# Substitutions in a minibinder against a cupin domain-containing protein

The target, a cupin domain-containing protein from Actinomycetota: MTNIEEPLFDEAREEPGFRARRARLGRQAGSERLGASLWELAPGEAAYPYHYHLAEEELLIVLEGEPSLRTPTGWRQLHHGEVVGFLRGEDGSHQILNRTEETVRFLAISTSGEPDLVMYPDSGKLGAFQRLPEGDGLRAMFRLADAVDYHDGEVPPANR

The starting minibinder, 81 residues long: GYEGLSDRELYDAVLALRDELWRIIRKMNDTGEPAPEEEAEDFLSKFYDLGEALKGSKDREAKIRFRRLRVRAAEYFGVDL

Co-folded model of the target and the binder:
Amino acid sequence: MTNIEEPLFDEAREEPGFRARRARLGRQAGSERLGASLWELAPGEAAYPYHYHLAEEELLIVLEGEPSLRTPTGWRQLHHGEVVGFLRGEDGSHQILNRTEETVRFLAISTSGEPDLVMYPDSGKLGAFQRLPEGDGLRAMFRLADAVDYHDGEVPPANR
Amino acid sequence: GYEGLSDRELYDAVLALRDELWRIIRKMNDTGEPAPEEEAEDFLSKFYDLGEALKGSKDREAKIRFRRLRVRAAEYFGVDL
């Protein structure tokens, strides 16, 4: 039985500075249109790069520790039980960092957008993510600076 | 003013006012000081005018973002909007 107090962590990230554990509670509980993930961060680690979703709205709820939240207005410290909303688009830009010496845990609830398009302002990237009933479909990162014109590389059918 | 703007122009105006609020809040966070009275008053004047212009708009996205702007401004400026 899925239990936030006894989580089954089913993803671990090992990139230095971005080490995190994640329990995809929504998937474990069989949710279709709602995402729910428990995130755990050791001291000094971030959950992910600074980003915003084009189609997903999110809520974040602090369960343990005092994470630092980055938004377009800068960094601020969050406290136990705090709830923060992230709208779709640039308004919802965020990143979570554990600047403390204690473990941080927070719950992230989202509308599950399909496919998910994620913007990464710090690095100028777009991520495209598709989930399929059995595994993952498209999962790709694109540098925005490499965008091409609509007809680039296209040959009219009359000239093939 | 915001009189006579298309729905697209009103949406862009909401985003421009949001960016202005973000700049003010960022300064408040960086300095630990409240917003200067003049900057807060200038923002609120535009906020009121834009709110009036949005009453005639059917753009749901602009209205949602304007409502979030109202909540954030009320919180940081300590006023009832």

The site spans target residues Pro72 to Arg76 and Val84 to Gly92, a mix of strands and loops. The binder faces it with helices 1 and 3. All structures and outcomes here are computed predictions, untested by experiment. Each variant is compared with the parent sequence, meaning the best design so far.

## R18H

Is predicted binding preserved in the R18H variant? No, it is greatly reduced. Binder Arg18, on helix 1, forms salt bridges with target Glu90 and Asp91, whereas the histidine variant cannot be placed reliably. Histidine, shorter and mostly neutral, probably cannot replace that charge pairing.

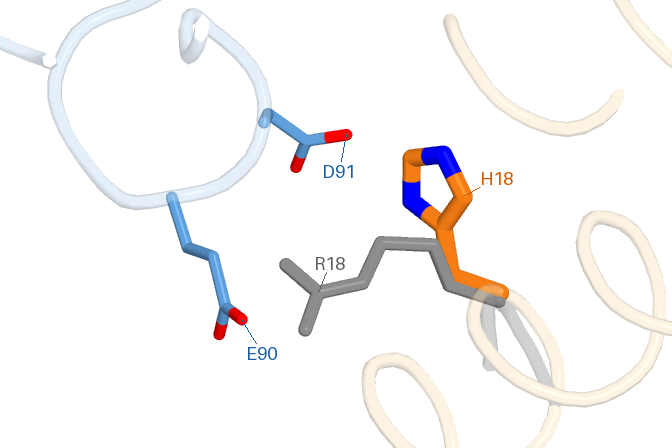
R18H overlaid on the parent pose, with the old side chain gray, the new one orange, and target Glu90 and Asp91 blue. The close-ups each come from a single predicted structure, whose polar contacts are dashed; the text follows the consensus of the predictions, so the two can differ.

## L21F

Does L21F give the target a stronger predicted partner than the parent sequence? No, a much weaker one. Leu21, on binder helix 1, has no consistent target contact, yet phenylalanine leaves the docking uncertain. The contacts do not explain this loss.

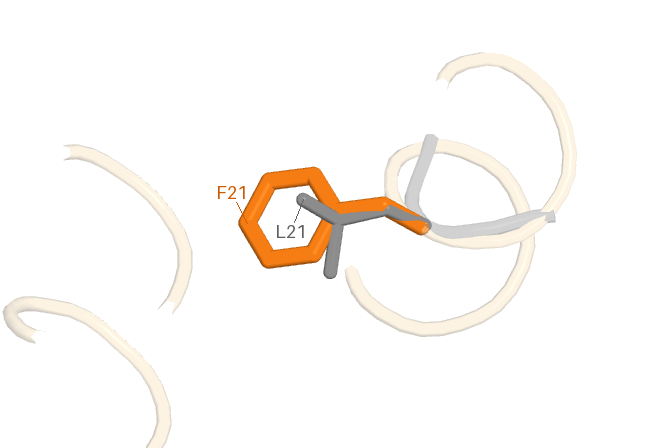
L21F overlaid on the parent pose, with no target residue near enough to draw.

## R26W/N29H

Is the R26W/N29H variant modelled to bind less or more avidly? Far less avidly. On helix 1, binder Arg26 hydrogen-bonds to the target's Pro72 backbone and rests against Thr73, while binder Asn29 bonds to the Thr73 backbone. No dependable arrangement emerges for the variant. The new rings may fit these backbone groups poorly, though either substitution could be responsible.

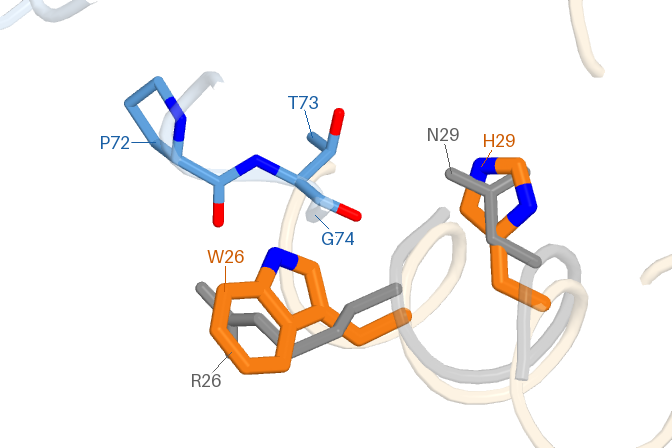
R26W/N29H overlaid on the parent pose, with target Pro72, Thr73 and Gly74.

## I25G/R68F

What would you expect I25G/R68F to do to binding? It is predicted to strengthen it greatly, and both substitutions are carried forward. On helix 1, binder Ile25 lies against target Thr73, which glycine only grazes. On helix 3, binder Arg68 bonds to the target's Gly85 backbone and touches Leu87; phenylalanine instead covers Gly85, Leu87 and Asp91.

Binder Arg72 now bonds to the Gly85 backbone and binder Tyr76 to Thr73, although binder Arg60 approaches the like-charged target Arg88. The helices may settle into a better fit, but neither substitution can be credited alone.

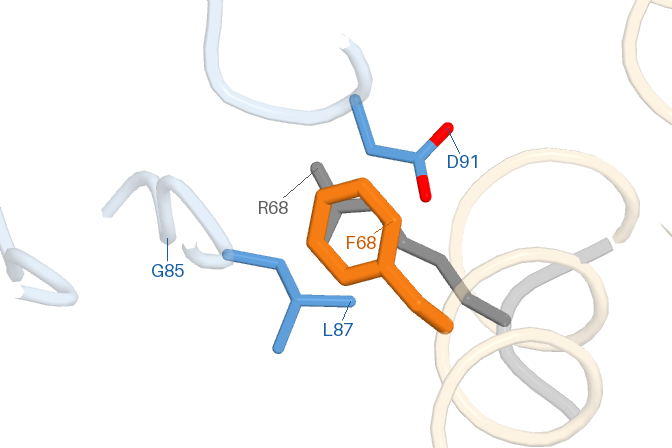
R68F with target Gly85, Leu87 and Asp91.

## F68Y

Is F68Y predicted to improve on the parent sequence? Yes, and it is carried forward. Binder Tyr68 keeps the ring's packing against target Gly85, Leu87 and Asp91 and adds a hydrogen bond to the Gly85 backbone. The added hydroxyl probably accounts for the gain.

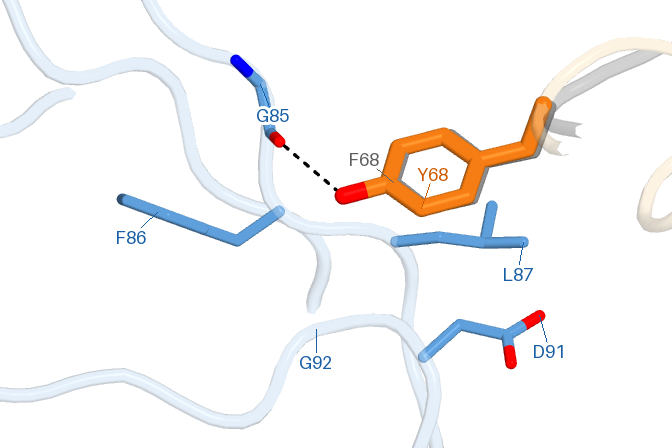
F68Y with target Gly85, Phe86, Leu87, Asp91 and Gly92.

## W22Y

What is the predicted effect of W22Y on binding? Strongly negative. Binder Trp22, on helix 1, lies across target Pro72, Thr73 and Glu90. Tyrosine keeps Pro72 and Thr73 but trades the Glu90 contact for a hydrogen bond to Asp91. Binder Arg18 and Tyr68 gain Asp91 contacts, while binder Arg65 loses its hold on target Leu87 and the Arg88 backbone. The new contacts apparently cannot make up for the broader ring.

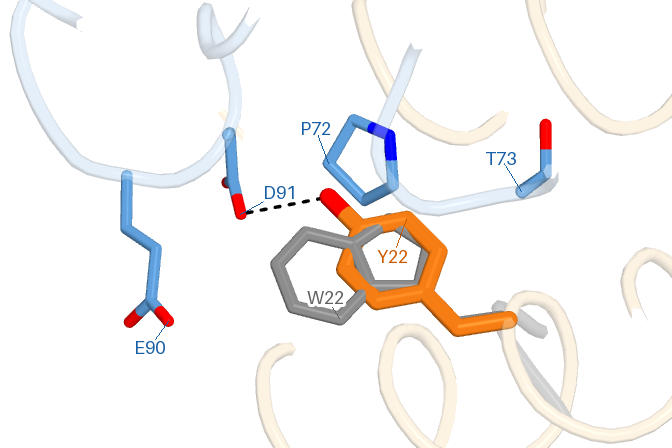
W22Y with target Pro72, Thr73, Glu90 and Asp91.

## W22R

Does the W22R variant preserve computed binding? No, it falls sharply. Arginine still meets target Pro72 and Thr73 and forms salt bridges with Glu90 and Asp91. Binder Asn29 and Tyr68 gain contacts, but binder Arg26 leaves Thr73, and Arg65 again loses Leu87 and the Arg88 backbone. Even beside acidic residues, tryptophan's shape seems to matter more than complementary charge.

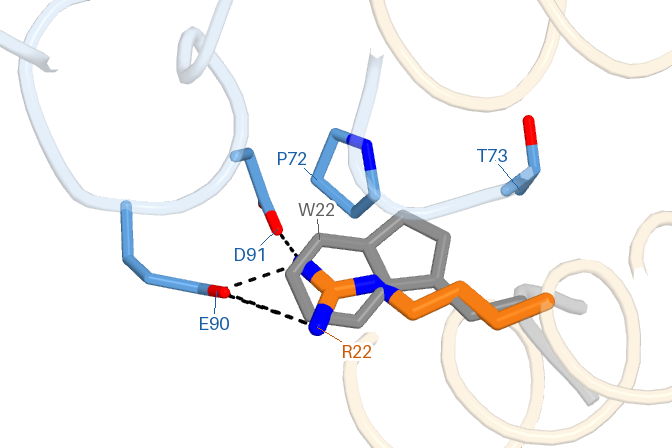
W22R with target Pro72, Thr73, Glu90 and Asp91.

## R26T

Is R26T expected to give the target a stronger partner? No, a far weaker one. Binder Arg26 bonds to the target's Pro72 backbone and leans on Thr73; with threonine, the binder finds no convincing position. A short, branched side chain probably lacks the reach.

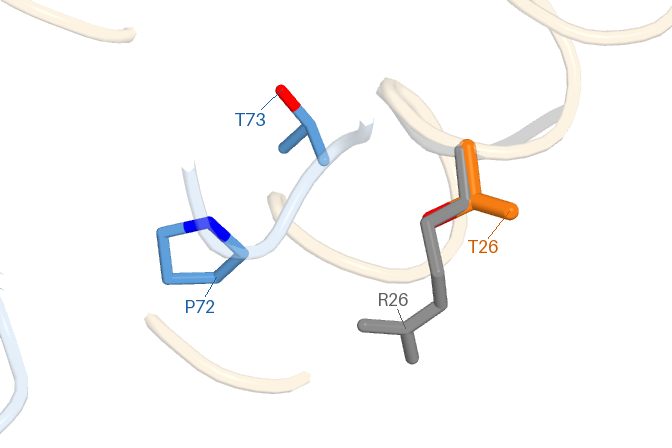
R26T overlaid on the parent pose, with target Pro72 and Thr73.

## R18K

Is the R18K variant predicted to bind less or more avidly? Much less avidly. Lysine keeps the salt bridge to target Asp91 and packs against it, but binder Arg26 loses its bond to Pro72 and binder Tyr68 its packing on Gly85. Charge alone seems insufficient: arginine's flat, branched tip may help align the wider interface.

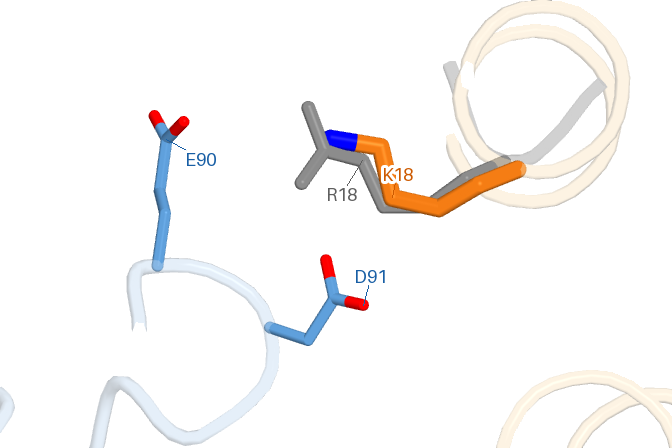
R18K with target Glu90 and Asp91.

## R26P/Y76H

What should R26P/Y76H do to binding strength? It is expected to weaken it. Binder Pro26 still touches target Thr73 but cannot donate a hydrogen bond to Pro72. On helix 3, binder Tyr76 packs against and bonds to Thr73, which histidine hardly reaches. Binder Arg72 also nears the like-charged target Arg76. The lost bonds may explain the decline, but the two substitutions cannot be separated.

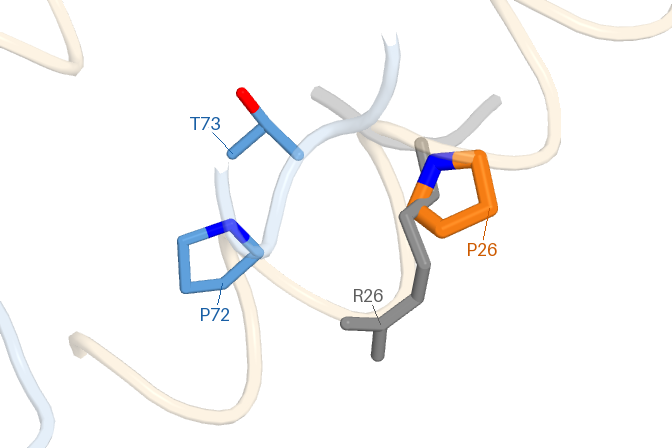
R26P with target Pro72 and Thr73.

## Y76V

Is the Y76V variant a predicted improvement? Yes, and Val76 joins the parent sequence. Valine gives up tyrosine's hydrogen bond to target Thr73 but keeps the packing. Binder Arg26 gains a backbone-to-backbone bond with Thr73, binder Asn29 and Tyr68 reach target Gly74 and Phe86 respectively, and binder Arg60 is no longer near target Arg88. Although Trp22 loses Thr73, the compact valine may let this loop sit more snugly.

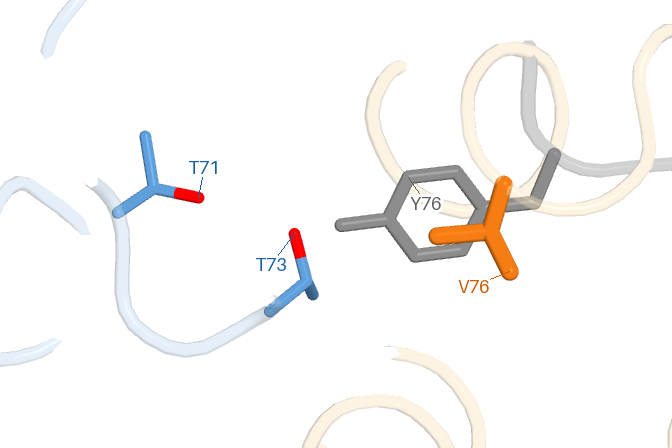
Y76V with target Thr71 and Thr73.

## I64F/R65K

What is the computed effect of I64F/R65K on binding? Negative. On helix 3, binder Ile64 rests on target Leu87, while phenylalanine makes no lasting contact. Binder Arg65 touches Leu87, bonds to the Arg88 backbone despite their like charges, and pairs with Asp91; lysine keeps only that salt bridge. Binder Glu61 also loses its bridge to Arg88. Uncovering Leu87 is a plausible cost, to which both substitutions could contribute.

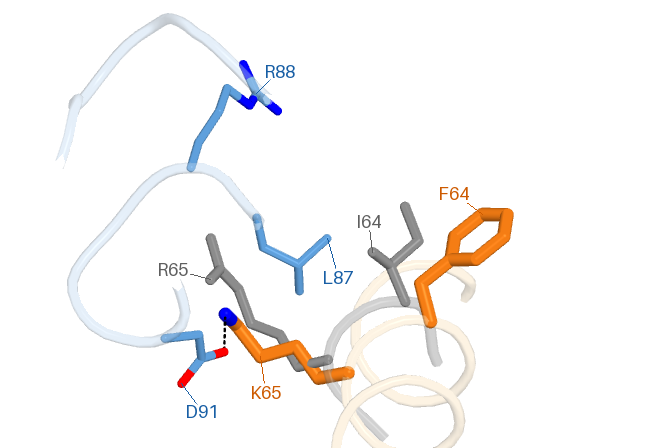
I64F/R65K with target Leu87, Arg88 and Asp91.

## E61M/V76A

Is modelled binding preserved with E61M/V76A? No, it is reduced. On binder helix 3, neutral methionine forfeits Glu61's salt bridge to target Arg88, and alanine loses Val76's contact with target Thr73. Binder Arg26 and Arg65 also shed contacts. The missing charge, the missing bulk or both may be responsible.

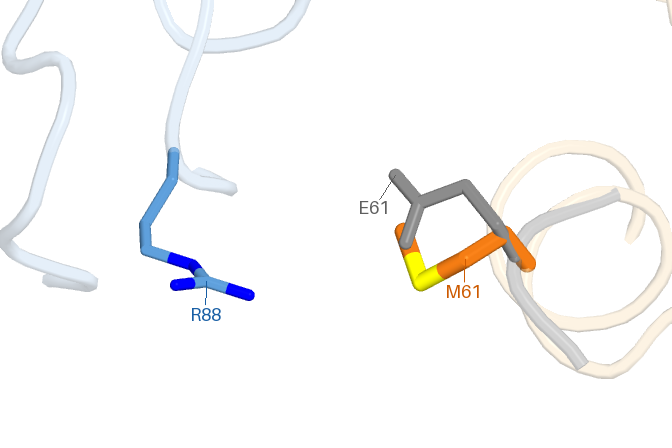
E61M with target Arg88.

## L21H

Does L21H make a stronger predicted partner than the parent sequence? No, a roughly equivalent one, so leucine stays. Binder Leu21 only brushes target Thr73. Histidine packs against it, but binder Arg26 loses its backbone bond to Thr73, so gain and loss may cancel.

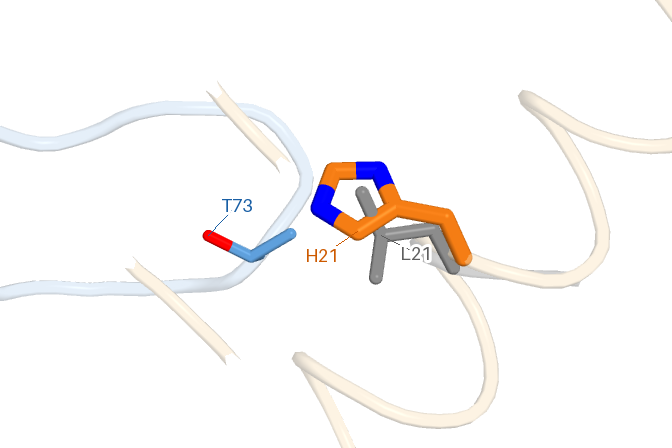
L21H with target Thr73.

## R65Q/R72I

Is R65Q/R72I expected to bind less or more avidly? Far less avidly. Binder Arg65 engages target Leu87, Arg88 and Asp91, while Arg72, further along helix 3, only skims target Val84 and Gly85. The variant has no reliable placement. Losing Arg65's charge pairing is a likely cause, though this pair does not isolate it.

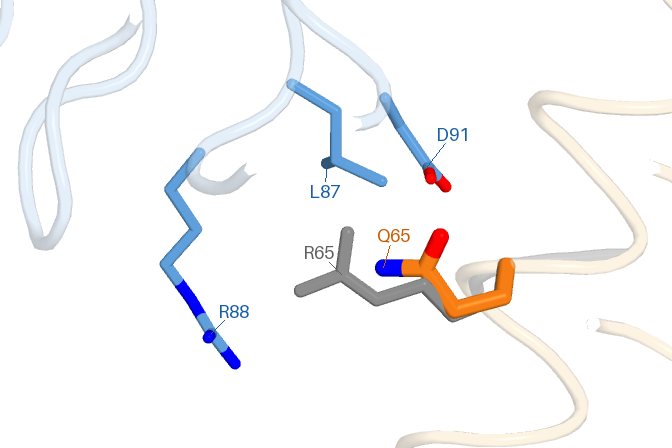
R65Q overlaid on the parent pose, with target Leu87, Arg88 and Asp91.

## G25K

What would you expect G25K to do to binding? The prediction is a large weakening. Lysine presses on target Thr73, which binder Gly25 scarcely meets. Binder Asn29 gains a bond to the Thr73 backbone, but Arg26 loses its bonds to Pro72 and Thr73, and Trp22 leaves target Asp91. A long side chain here probably crowds the loop.

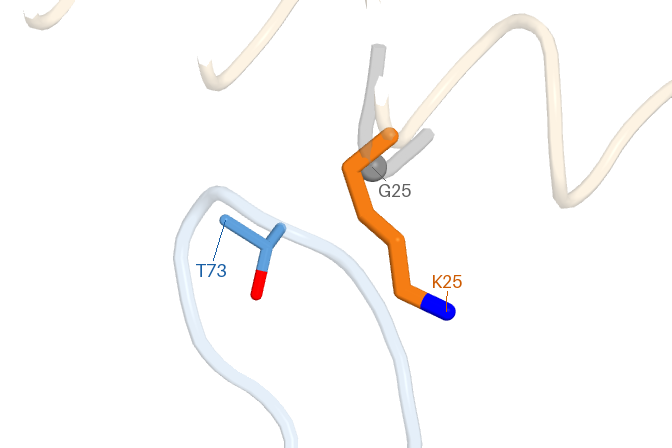
G25K with target Thr73.

## G25S/R65Y

Is G25S/R65Y predicted to be an improvement? No, a large step backward. Serine adds bulk near target Thr73, and tyrosine removes the charge that binder Arg65 offers target Asp91. The resulting complex is too uncertain to read contacts from, and either substitution may contribute.

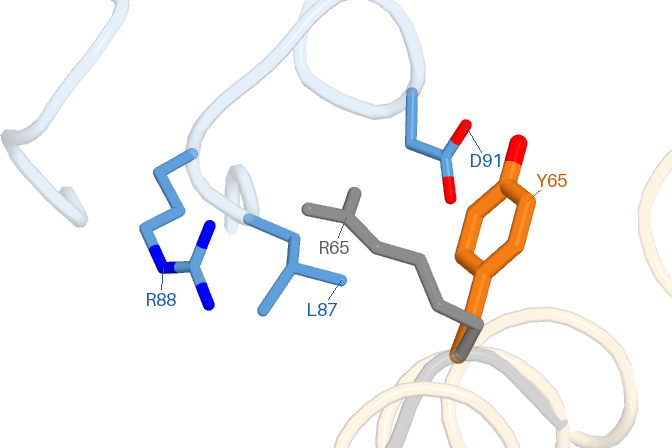
R65Y overlaid on the parent pose, with target Leu87, Arg88 and Asp91.

## R65A

What is the modelled effect of R65A on binding? Strongly negative. Alanine lacks the length and charge with which binder Arg65 engages target Leu87, Arg88 and Asp91, and no trustworthy docking remains. This single substitution suggests that Arg65 anchors the interface.

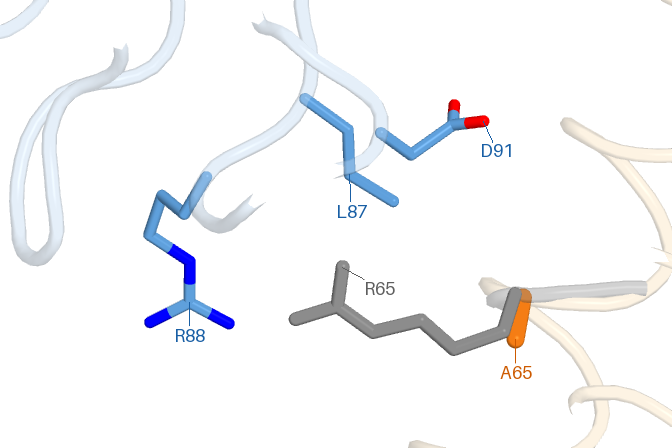
R65A overlaid on the parent pose, with target Leu87, Arg88 and Asp91.

## I25G/R68Y/Y76V

The best design overall carries I25G/R68Y/Y76V. It is predicted to bind far better than the start, with a confidently modelled interface.

Its sequence: GYEGLSDRELYDAVLALRDELWRIGRKMNDTGEPAPEEEAEDFLSKFYDLGEALKGSKDREAKIRFRYLRVRAAEVFGVDL

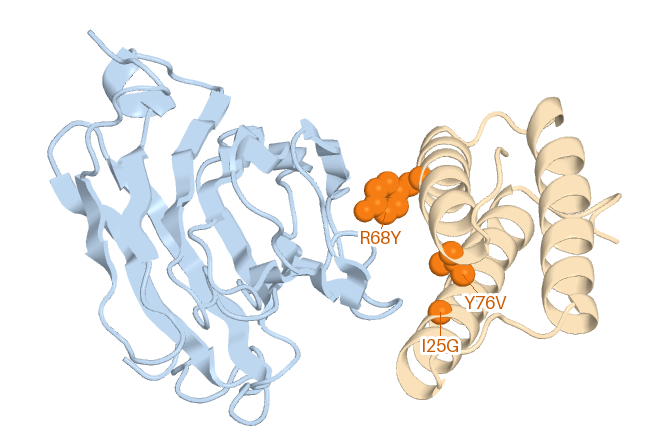
The final complex, with the target pale blue, the binder pale orange and the side chains that differ from the start as orange spheres.

## What this target wants from a binder

Around target Gly85 to Asp91, the predictions favor arginine at binder positions 18 and 65, both pairing with Asp91, and tyrosine at 68, combining ring packing with a backbone hydrogen bond. Binder Glu61 and Ile64 complement target Arg88 and Leu87, though neither is varied alone.

Around target Pro72 and Thr73, they favor a broad tryptophan at binder position 22, arginine at 26 to reach the backbone, and little bulk nearby: glycine at 25 and valine at 76.

They disfavor phenylalanine at 21, a long side chain at 25, shorter replacements for the arginines at 18, 26 and 65, and trading Trp22 for extra polar contacts.